# Minibinder edits against an Empedobacter brevis universal stress protein

Target sequence (possibly a single domain): MKLTILLPTDFSYNSLVTMKYAQGLAKYLNADIHILHAYKAFVTAFQNKMVNEADAYRAKYEAETEMVKFLDNLTKQEKTIVTTSIIEGNLVDVIQHYESINSINLIVMGTHG

Starting binder, 63 residues: MIIGPHPIKSAELITDDDYLTLKFETEDGKKIEIDFPKNGERVEGSIEKINDDDIYILKFRVN

The two are predicted to dock like this:
């Protein structure tokens, strides 16, 4: 079974550097890379449904746009082993859900100091 | 985790001025080493295993 490296990203420069290391690692391990982004929309009980839905749409659109920009940093060949997902939720829950339905043994991610 | 025919027993990451070196040890004691050049970046790394899930987490931080 082919390894999949899960790469959670916040689209930062740190994540871009991490992606470059993940590409090198994937080559040695003969692995694919799945780039995962978790986002949250501002949703409160004090806002009506239309405002909450507009905020959710905007957050998703912004995340999708940032993913396109993130992927533009990759060569065509680097993209051949990459899949992506953008999921609403907190990062820990999103990762746990992805792991529960997929076989993941290696997570590669950037961290902030 | 399994790399090729080798179940992995442990992993560590070693950092020096020019390289990050990822080392996996197989269950039968063999070593798999992967060197990542820093190329002038101020980057730190670590690797840890989540015992309950047999998942390794490799983390990088650019300073």
């Amino acid at each position: 079974m082919k390894l999949t490296i899960l790469l959670p990203t916040d689209f930062s420069y740190n994540s871009l550097v991490t992606m470059k290391y993940a590409q090198g690692l994937a080559k040695y391990l003969n692995a694919d890379i799945h780039i995962l982004h978790a986002y949250k929309a501002f949703v409160t009980a004090f806002q009506n449904k239309m405002v909450n839905e507009a905020d959710a749409y905007r957050a998703k659109y912004e995340a999708e746009t940032e993913m396109v920009k993130f992927l533009d940093n990759l060569t065509k060949q680097e993209k051949t082993i990459v899949t992506t997902s953008i999921i609403e939720g907190n990062l820990v829950d999103v990762i746990q859900h992805y792991e529960s339905i997929n076989s993941i043994n290696l997570i590669v991610m950037g961290t902030h100091g | 985790m399994i790399i090729g025919p080798h179940p992995i027993k442990s992993a560590e990451l070693i950092t020096d001025d020019d390289y990050l070196t990822l080392k996996f040890e197989t269950e039968d004691g063999k070593k798999i080493e992967i060197d990542f050049p820093k190329n002038g970046e101020r980057v730190e790394g670590s690797i840890e295993k989540i015992n309950d899930d047999d998942i390794y987490i490799l983390k990088f931080r650019v300073n």

The site on this universal stress protein combines a strand, Leu106 to Gly110, with a helical face running from Tyr13 to Leu29. The binder's fifth strand pairs with the target strand, while other binder side chains cover the helix. All structures and binding effects described here come from computation, not experiment. Each trial alters the template, the best binder so far.

## The strand pair and helical face

Trial 1 combines L20I and Y56V. Binder Leu20 touches target Tyr21, and binder Tyr56 makes backbone hydrogen bonds with target Asn105 and Ile107. The modelled interaction gets weaker. Both sets of contacts persist and Val56 adds target Leu106, so the contacts do not explain the decline.

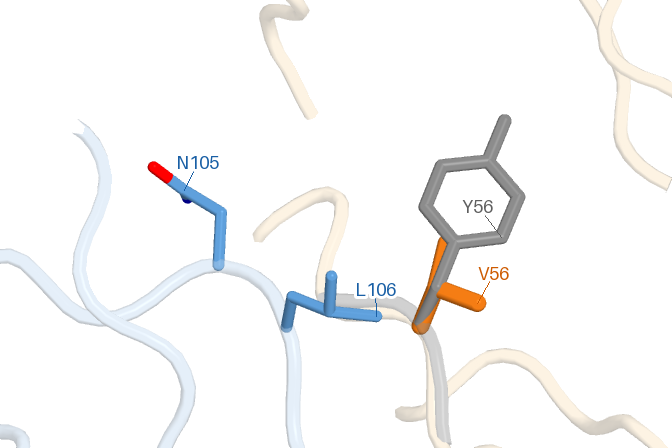
Y56V near target Asn105 and Leu106, with the old side chain gray, the new one orange and target residues blue. The close-ups each come from a single predicted structure, whose polar contacts are dashed; some don't hold up in repeat predictions, and the text doesn't count them.

Trial 2 makes I3V, L20G and K38A. Binder Ile3 rests on target Leu29, while Leu20 meets target Tyr21 and Lys38 grazes it. The variant ranks far lower, with no reliable binding arrangement. Glycine may destabilize the binder's second strand, although the edits cannot be separated.

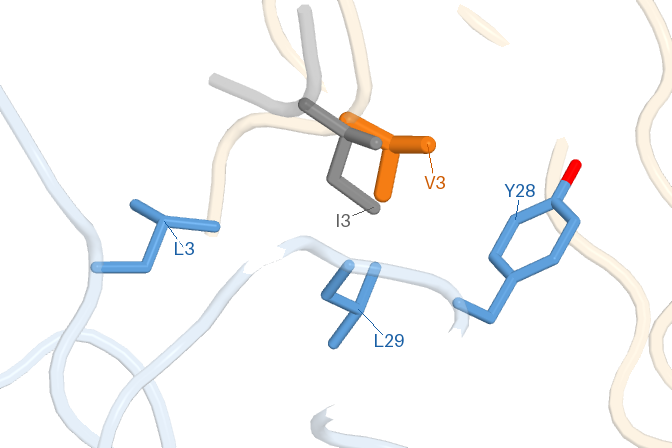
I3V with target Leu3, Tyr28 and Leu29.

Trial 3 joins I3V to F60L and V62I. Besides the Ile3 contact, this involves binder Phe60, against target Thr18, Tyr21 and Val108, and binder Val62, against target Tyr13, Asn14 and Val17. The result is inferior by the score. The binder shifts: Val3 moves to target Met1, Leu60 loses target Val108, and Ile62 loses target Tyr13. A poorer fit at both ends of the binder may be responsible.

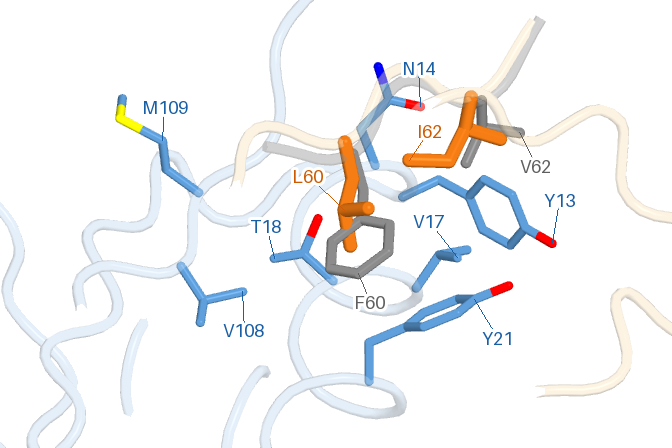
F60L and V62I with target Tyr13, Asn14, Val17, Thr18, Tyr21 and Val108.

Trial 4 pairs L58N with F60M. Both original residues hydrogen-bond to the target strand and touch its Val108. The modelled interaction is much weaker, and the binder's placement becomes uncertain. Polar asparagine probably suits this hydrophobic surface poorly, though methionine may contribute.

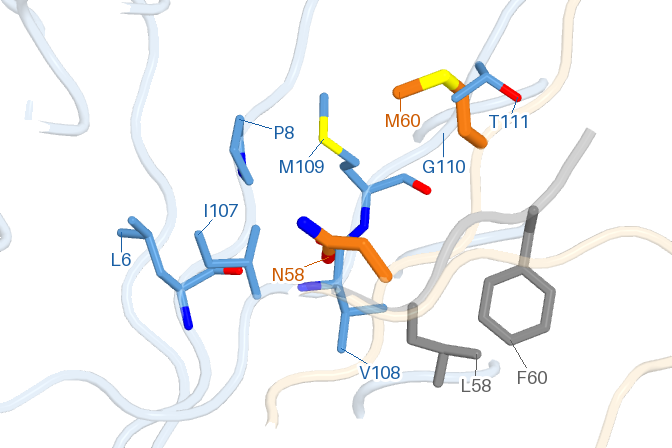
L58N and F60M, overlaid on the template's pose, near target Ile107 to Thr111.

Trial 5 introduces M1S, I3Y and R61S. Binder Met1 covers target Leu3, Asn105 and Leu106, Ile3 meets target Leu29, and Arg61 lies along target Thr111 to Gly113. This design ranks far lower. Ser1 and Tyr3 make no lasting contact, and Ser61 trades packing for hydrogen bonds to the backbone of target Thr111 and Gly113. These likely fail to replace the lost surface.

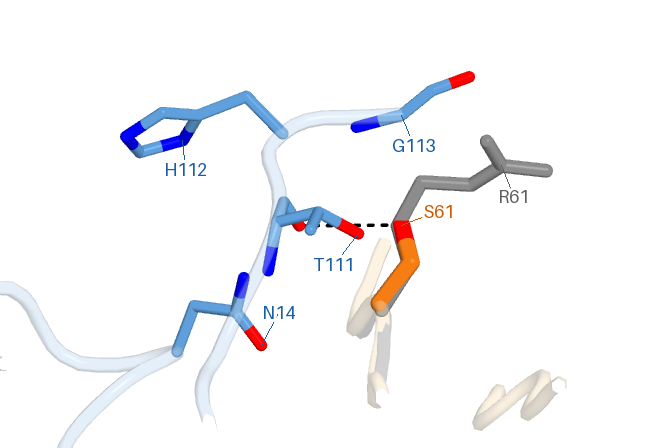
R61S with target Thr111, His112 and Gly113.

Trial 6 makes I34L, Y56W and F60L. Binder Ile34 touches target Tyr28, while Tyr56 and Phe60 pair with the target strand. The rank is essentially unchanged, and the template stays. Leu34 keeps its contact and the strand pairing survives, although Leu60 again misses target Val108. Phenylalanine therefore seems dispensable at 60, at least in this combination.

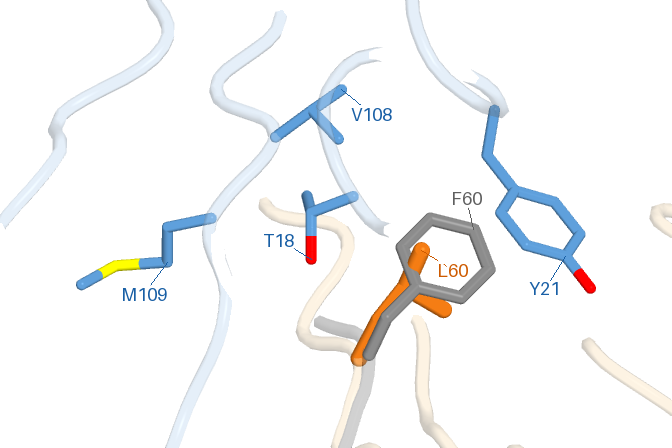
F60L with target Thr18, Tyr21, Val108 and Met109.

Trial 7 combines L22A, P37F and D53S. Binder Leu22 sits against target Leu25, Pro37 grazes target Tyr21, and Asp53 lies near the similarly charged target Glu99. The variant is far inferior by the score. Ala22 scarcely reaches its partner, Phe37 and Ser53 have none, and binder Ile3 leaves target Leu29. Lost hydrophobic packing may outweigh any relief of charge repulsion.

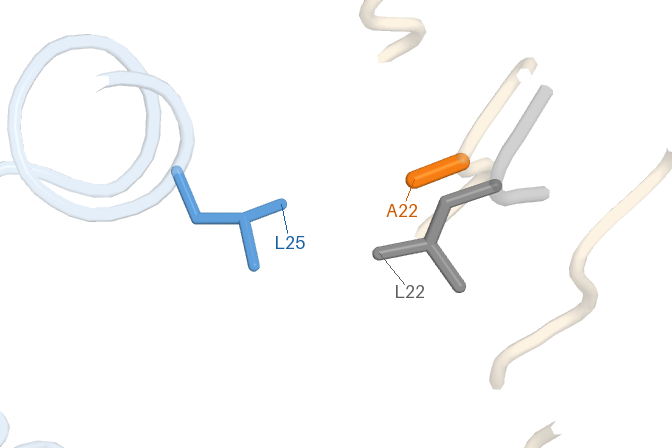
L22A beside target Leu25.

Trial 8 tests I34W, L58K and R61H, replacing binder residues that touch target Tyr28, Val108 and Thr111 to Gly113, respectively. The modelled interaction weakens sharply, leaving no dependable pose. Burying lysine would be costly, consistent with the asparagine result at 58, but tryptophan could also crowd the helix.

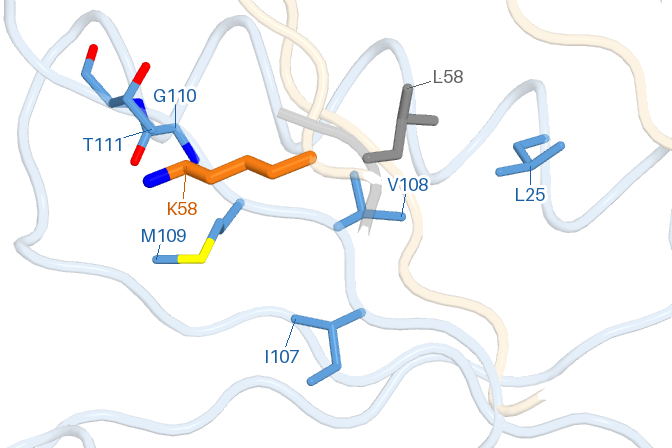
L58K, overlaid on the template's pose, near target Leu25 and Ile107 to Thr111.

## The loops and interface margins

Trial 9 makes E41I and E44D. Binder Glu41 packs against and hydrogen-bonds to target Tyr13, whereas Glu44 has no regular partner. The variant ranks higher and becomes the template. Ile41 only brushes target Tyr13, and Asp44 stays clear. Elsewhere, binder Ile34 gains target Leu25 and the Pro37 backbone hydrogen-bonds to target Tyr21, while Leu20 loosens from that ring. The benefit may be indirect, through better seating on the helix.

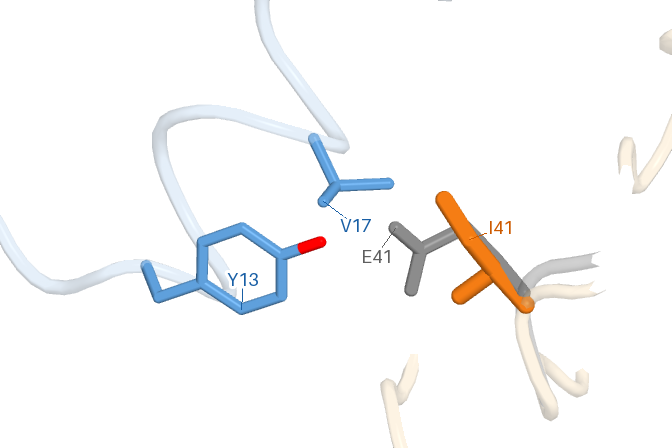
E41I with target Tyr13 and Val17.

Trial 10 applies I3S, L22K and V43T to binder residues touching target Leu29, Leu25 and Tyr21, respectively. The design is far inferior by the score, and no trustworthy arrangement emerges. All three edits add polarity against a largely hydrophobic face, a plausible shared cause.

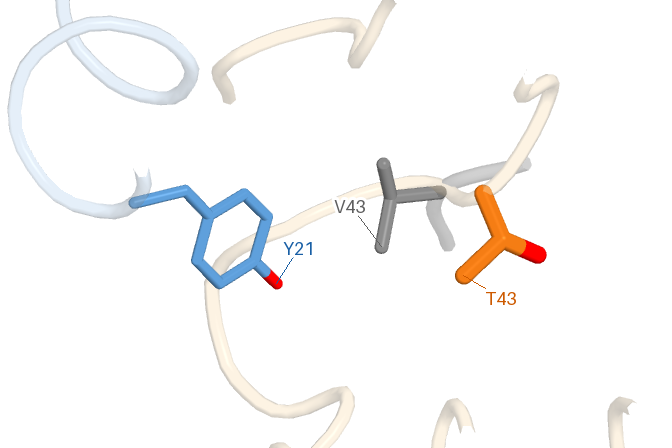
V43T, overlaid on the template's pose, beside target Tyr21.

Trial 11 combines L20I, D54Y and Y56D. Binder Leu20 now just skims target Tyr21, Asp54 makes a backbone hydrogen bond with target Asn105, and Tyr56 pairs with the target strand. The rank falls steeply, with the binding position unresolved. Aspartate favors strands poorly and may disrupt the pairing, though its effect is not isolated.

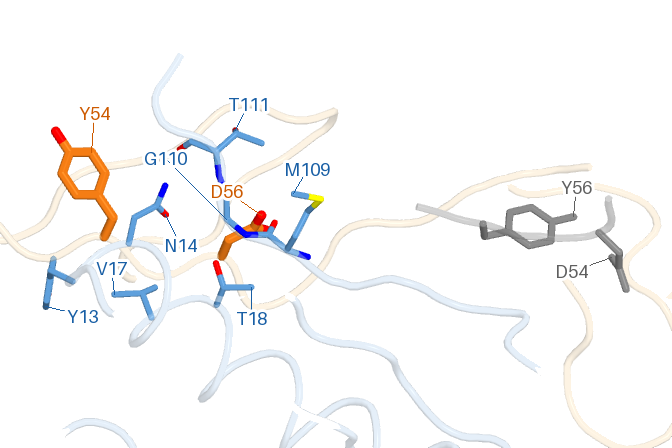
D54Y and Y56D, overlaid on the template's pose, with target Tyr13, Asn14 and Met109 to Thr111.

Trial 12 introduces I34V, I55T and V62T. Binder Ile34 touches target Leu25 and Tyr28, Ile55 meets target Glu99, Asn105 and Ile107, and Val62 covers target Tyr13, Asn14 and Val17. The modelled interaction holds about level, so the template is retained. Val34 keeps both partners, Thr55 exchanges target Glu99 for a hydrogen bond to the target Ile104 backbone, and Thr62 loses only target Tyr13. Similar branched shapes probably preserve the fit.

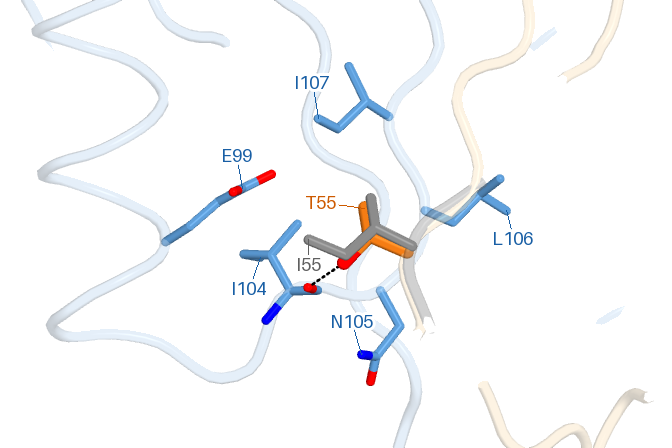
I55T with target Glu99 and Ile104 to Ile107.

Trial 13 makes I2K, I32H and I50K. Binder Ile2 grazes target Leu3, Ile32 by now rests on target Tyr28, and Ile50 has no stable contact. The modelled interaction gets stronger, and all three edits are carried forward. His32 adds a hydrogen bond to target Tyr28 while still packing against it, Lys50 forms a salt bridge with target Glu99, and Lys2 has no partner. Either new polar contact, or both, could explain the gain.

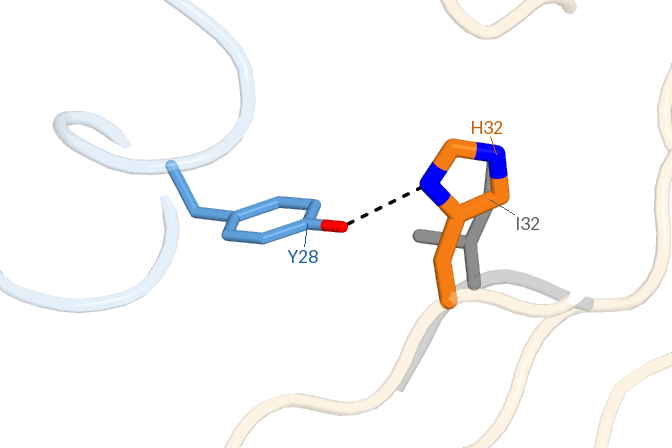
I32H beside target Tyr28.

## The helix contacts and strand flanks

Trial 14 pairs L22F with D54F, at the binder's contacts with target Leu25 and Asn105. The variant ranks far lower. Both contacts remain, and binder Phe24 reaches target Tyr28 and Leu29, but binder Met1 leaves target Asn105 and Leu106. The added bulk may displace the binder's N-terminus.

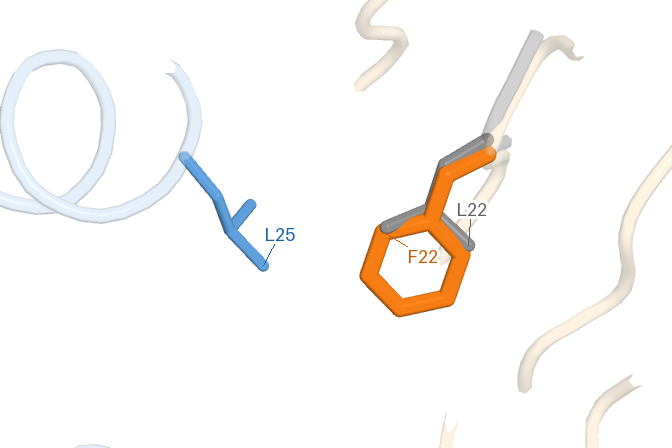
L22F beside target Leu25.

Trial 15 makes A11V and H32I. Binder Ala11 has no persistent target contact, while His32 hydrogen-bonds to target Tyr28. By the score, the result is far inferior. Neither new residue engages the target, and the helix contacts gained in trial 9 disappear. This supports a role for histidine, although Val11 could instead disturb the binder's fold.

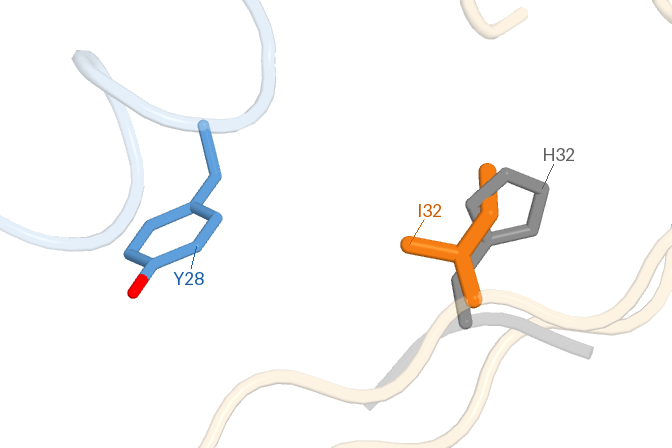
H32I beside target Tyr28.

Trial 16 tests I3W and F36W. Binder Ile3 touches target Leu29, and Phe36 spans target Tyr21 and Leu25. The modelled interaction becomes much weaker. Yet Trp3 adds target Leu3 and Leu106, and Trp36 hydrogen-bonds to the target Tyr21 backbone, while binder Pro37 loses its bond to that residue. The contacts hardly explain so large a drop; crowding is one possibility.

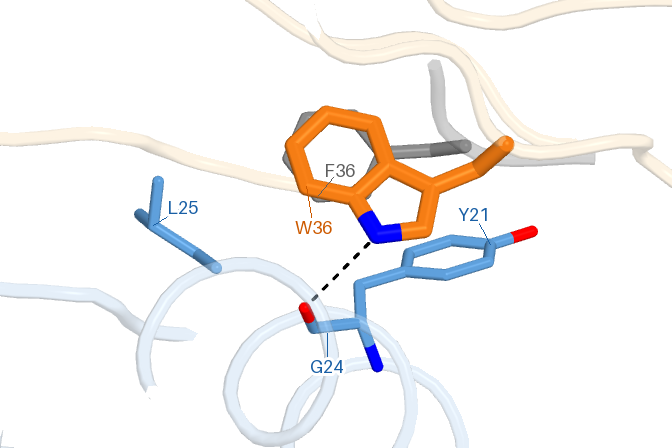
F36W with target Tyr21, Gly24 and Leu25.

Trial 17 combines I55L and R61K. Binder Ile55 meets target Glu99, Asn105 and Ile107, and Arg61 lines target Thr111 to Gly113. The rank is about the same, and neither edit is kept. Leu55 moves from target Glu99 toward Ile104 and Leu106, while Lys61 preserves arginine's contacts, probably because it too is long and flexible.

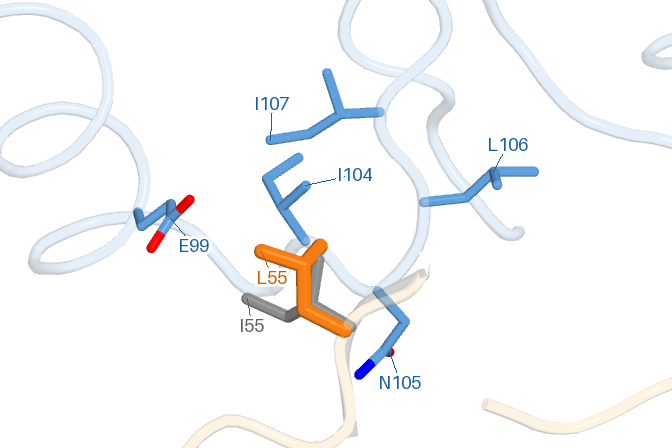
I55L with target Glu99 and Ile104 to Ile107.

## The assembled interface

The best design, from trial 13, carries I2K, I32H, E41I, E44D and I50K. It ranks far higher than the starting binder, and its interface is predicted with confidence.

Final binder: MKIGPHPIKSAELITDDDYLTLKFETEDGKKHEIDFPKNGIRVDGSIEKKNDDDIYILKFRVN

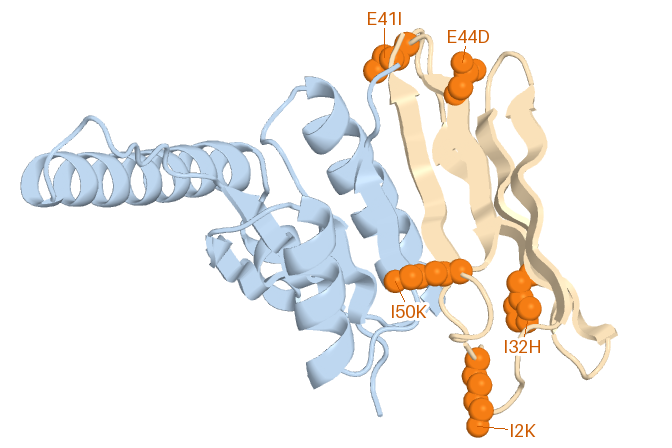
The final complex, with the target pale blue, the binder pale orange and side chains differing from the start as orange spheres.

The predictions favor a hydrophobic center with polar partners at its margins, although every edit was assessed in combination. Binder positions 56, 58 and 60 carry the strand pairing, with leucine at 58 and phenylalanine or leucine at 60 over the target's hydrophobic surface. Ile3, Leu22, Phe36 and a medium aliphatic residue at 34 cover target Tyr21, Leu25, Tyr28 and Leu29, with Met1 beside target Leu106.

At the margins, the models favor binder His32 against target Tyr28, Lys50 opposite target Glu99, and arginine or lysine at 61. Positions 55 and 62 tolerate threonine. The predictions argue against polar or charged residues at 22 and 58, aspartate at 56, and either shrinking or enlarging Ile3 and Leu22. Extra contacts from bulky aromatics do not by themselves bring stronger predicted binding.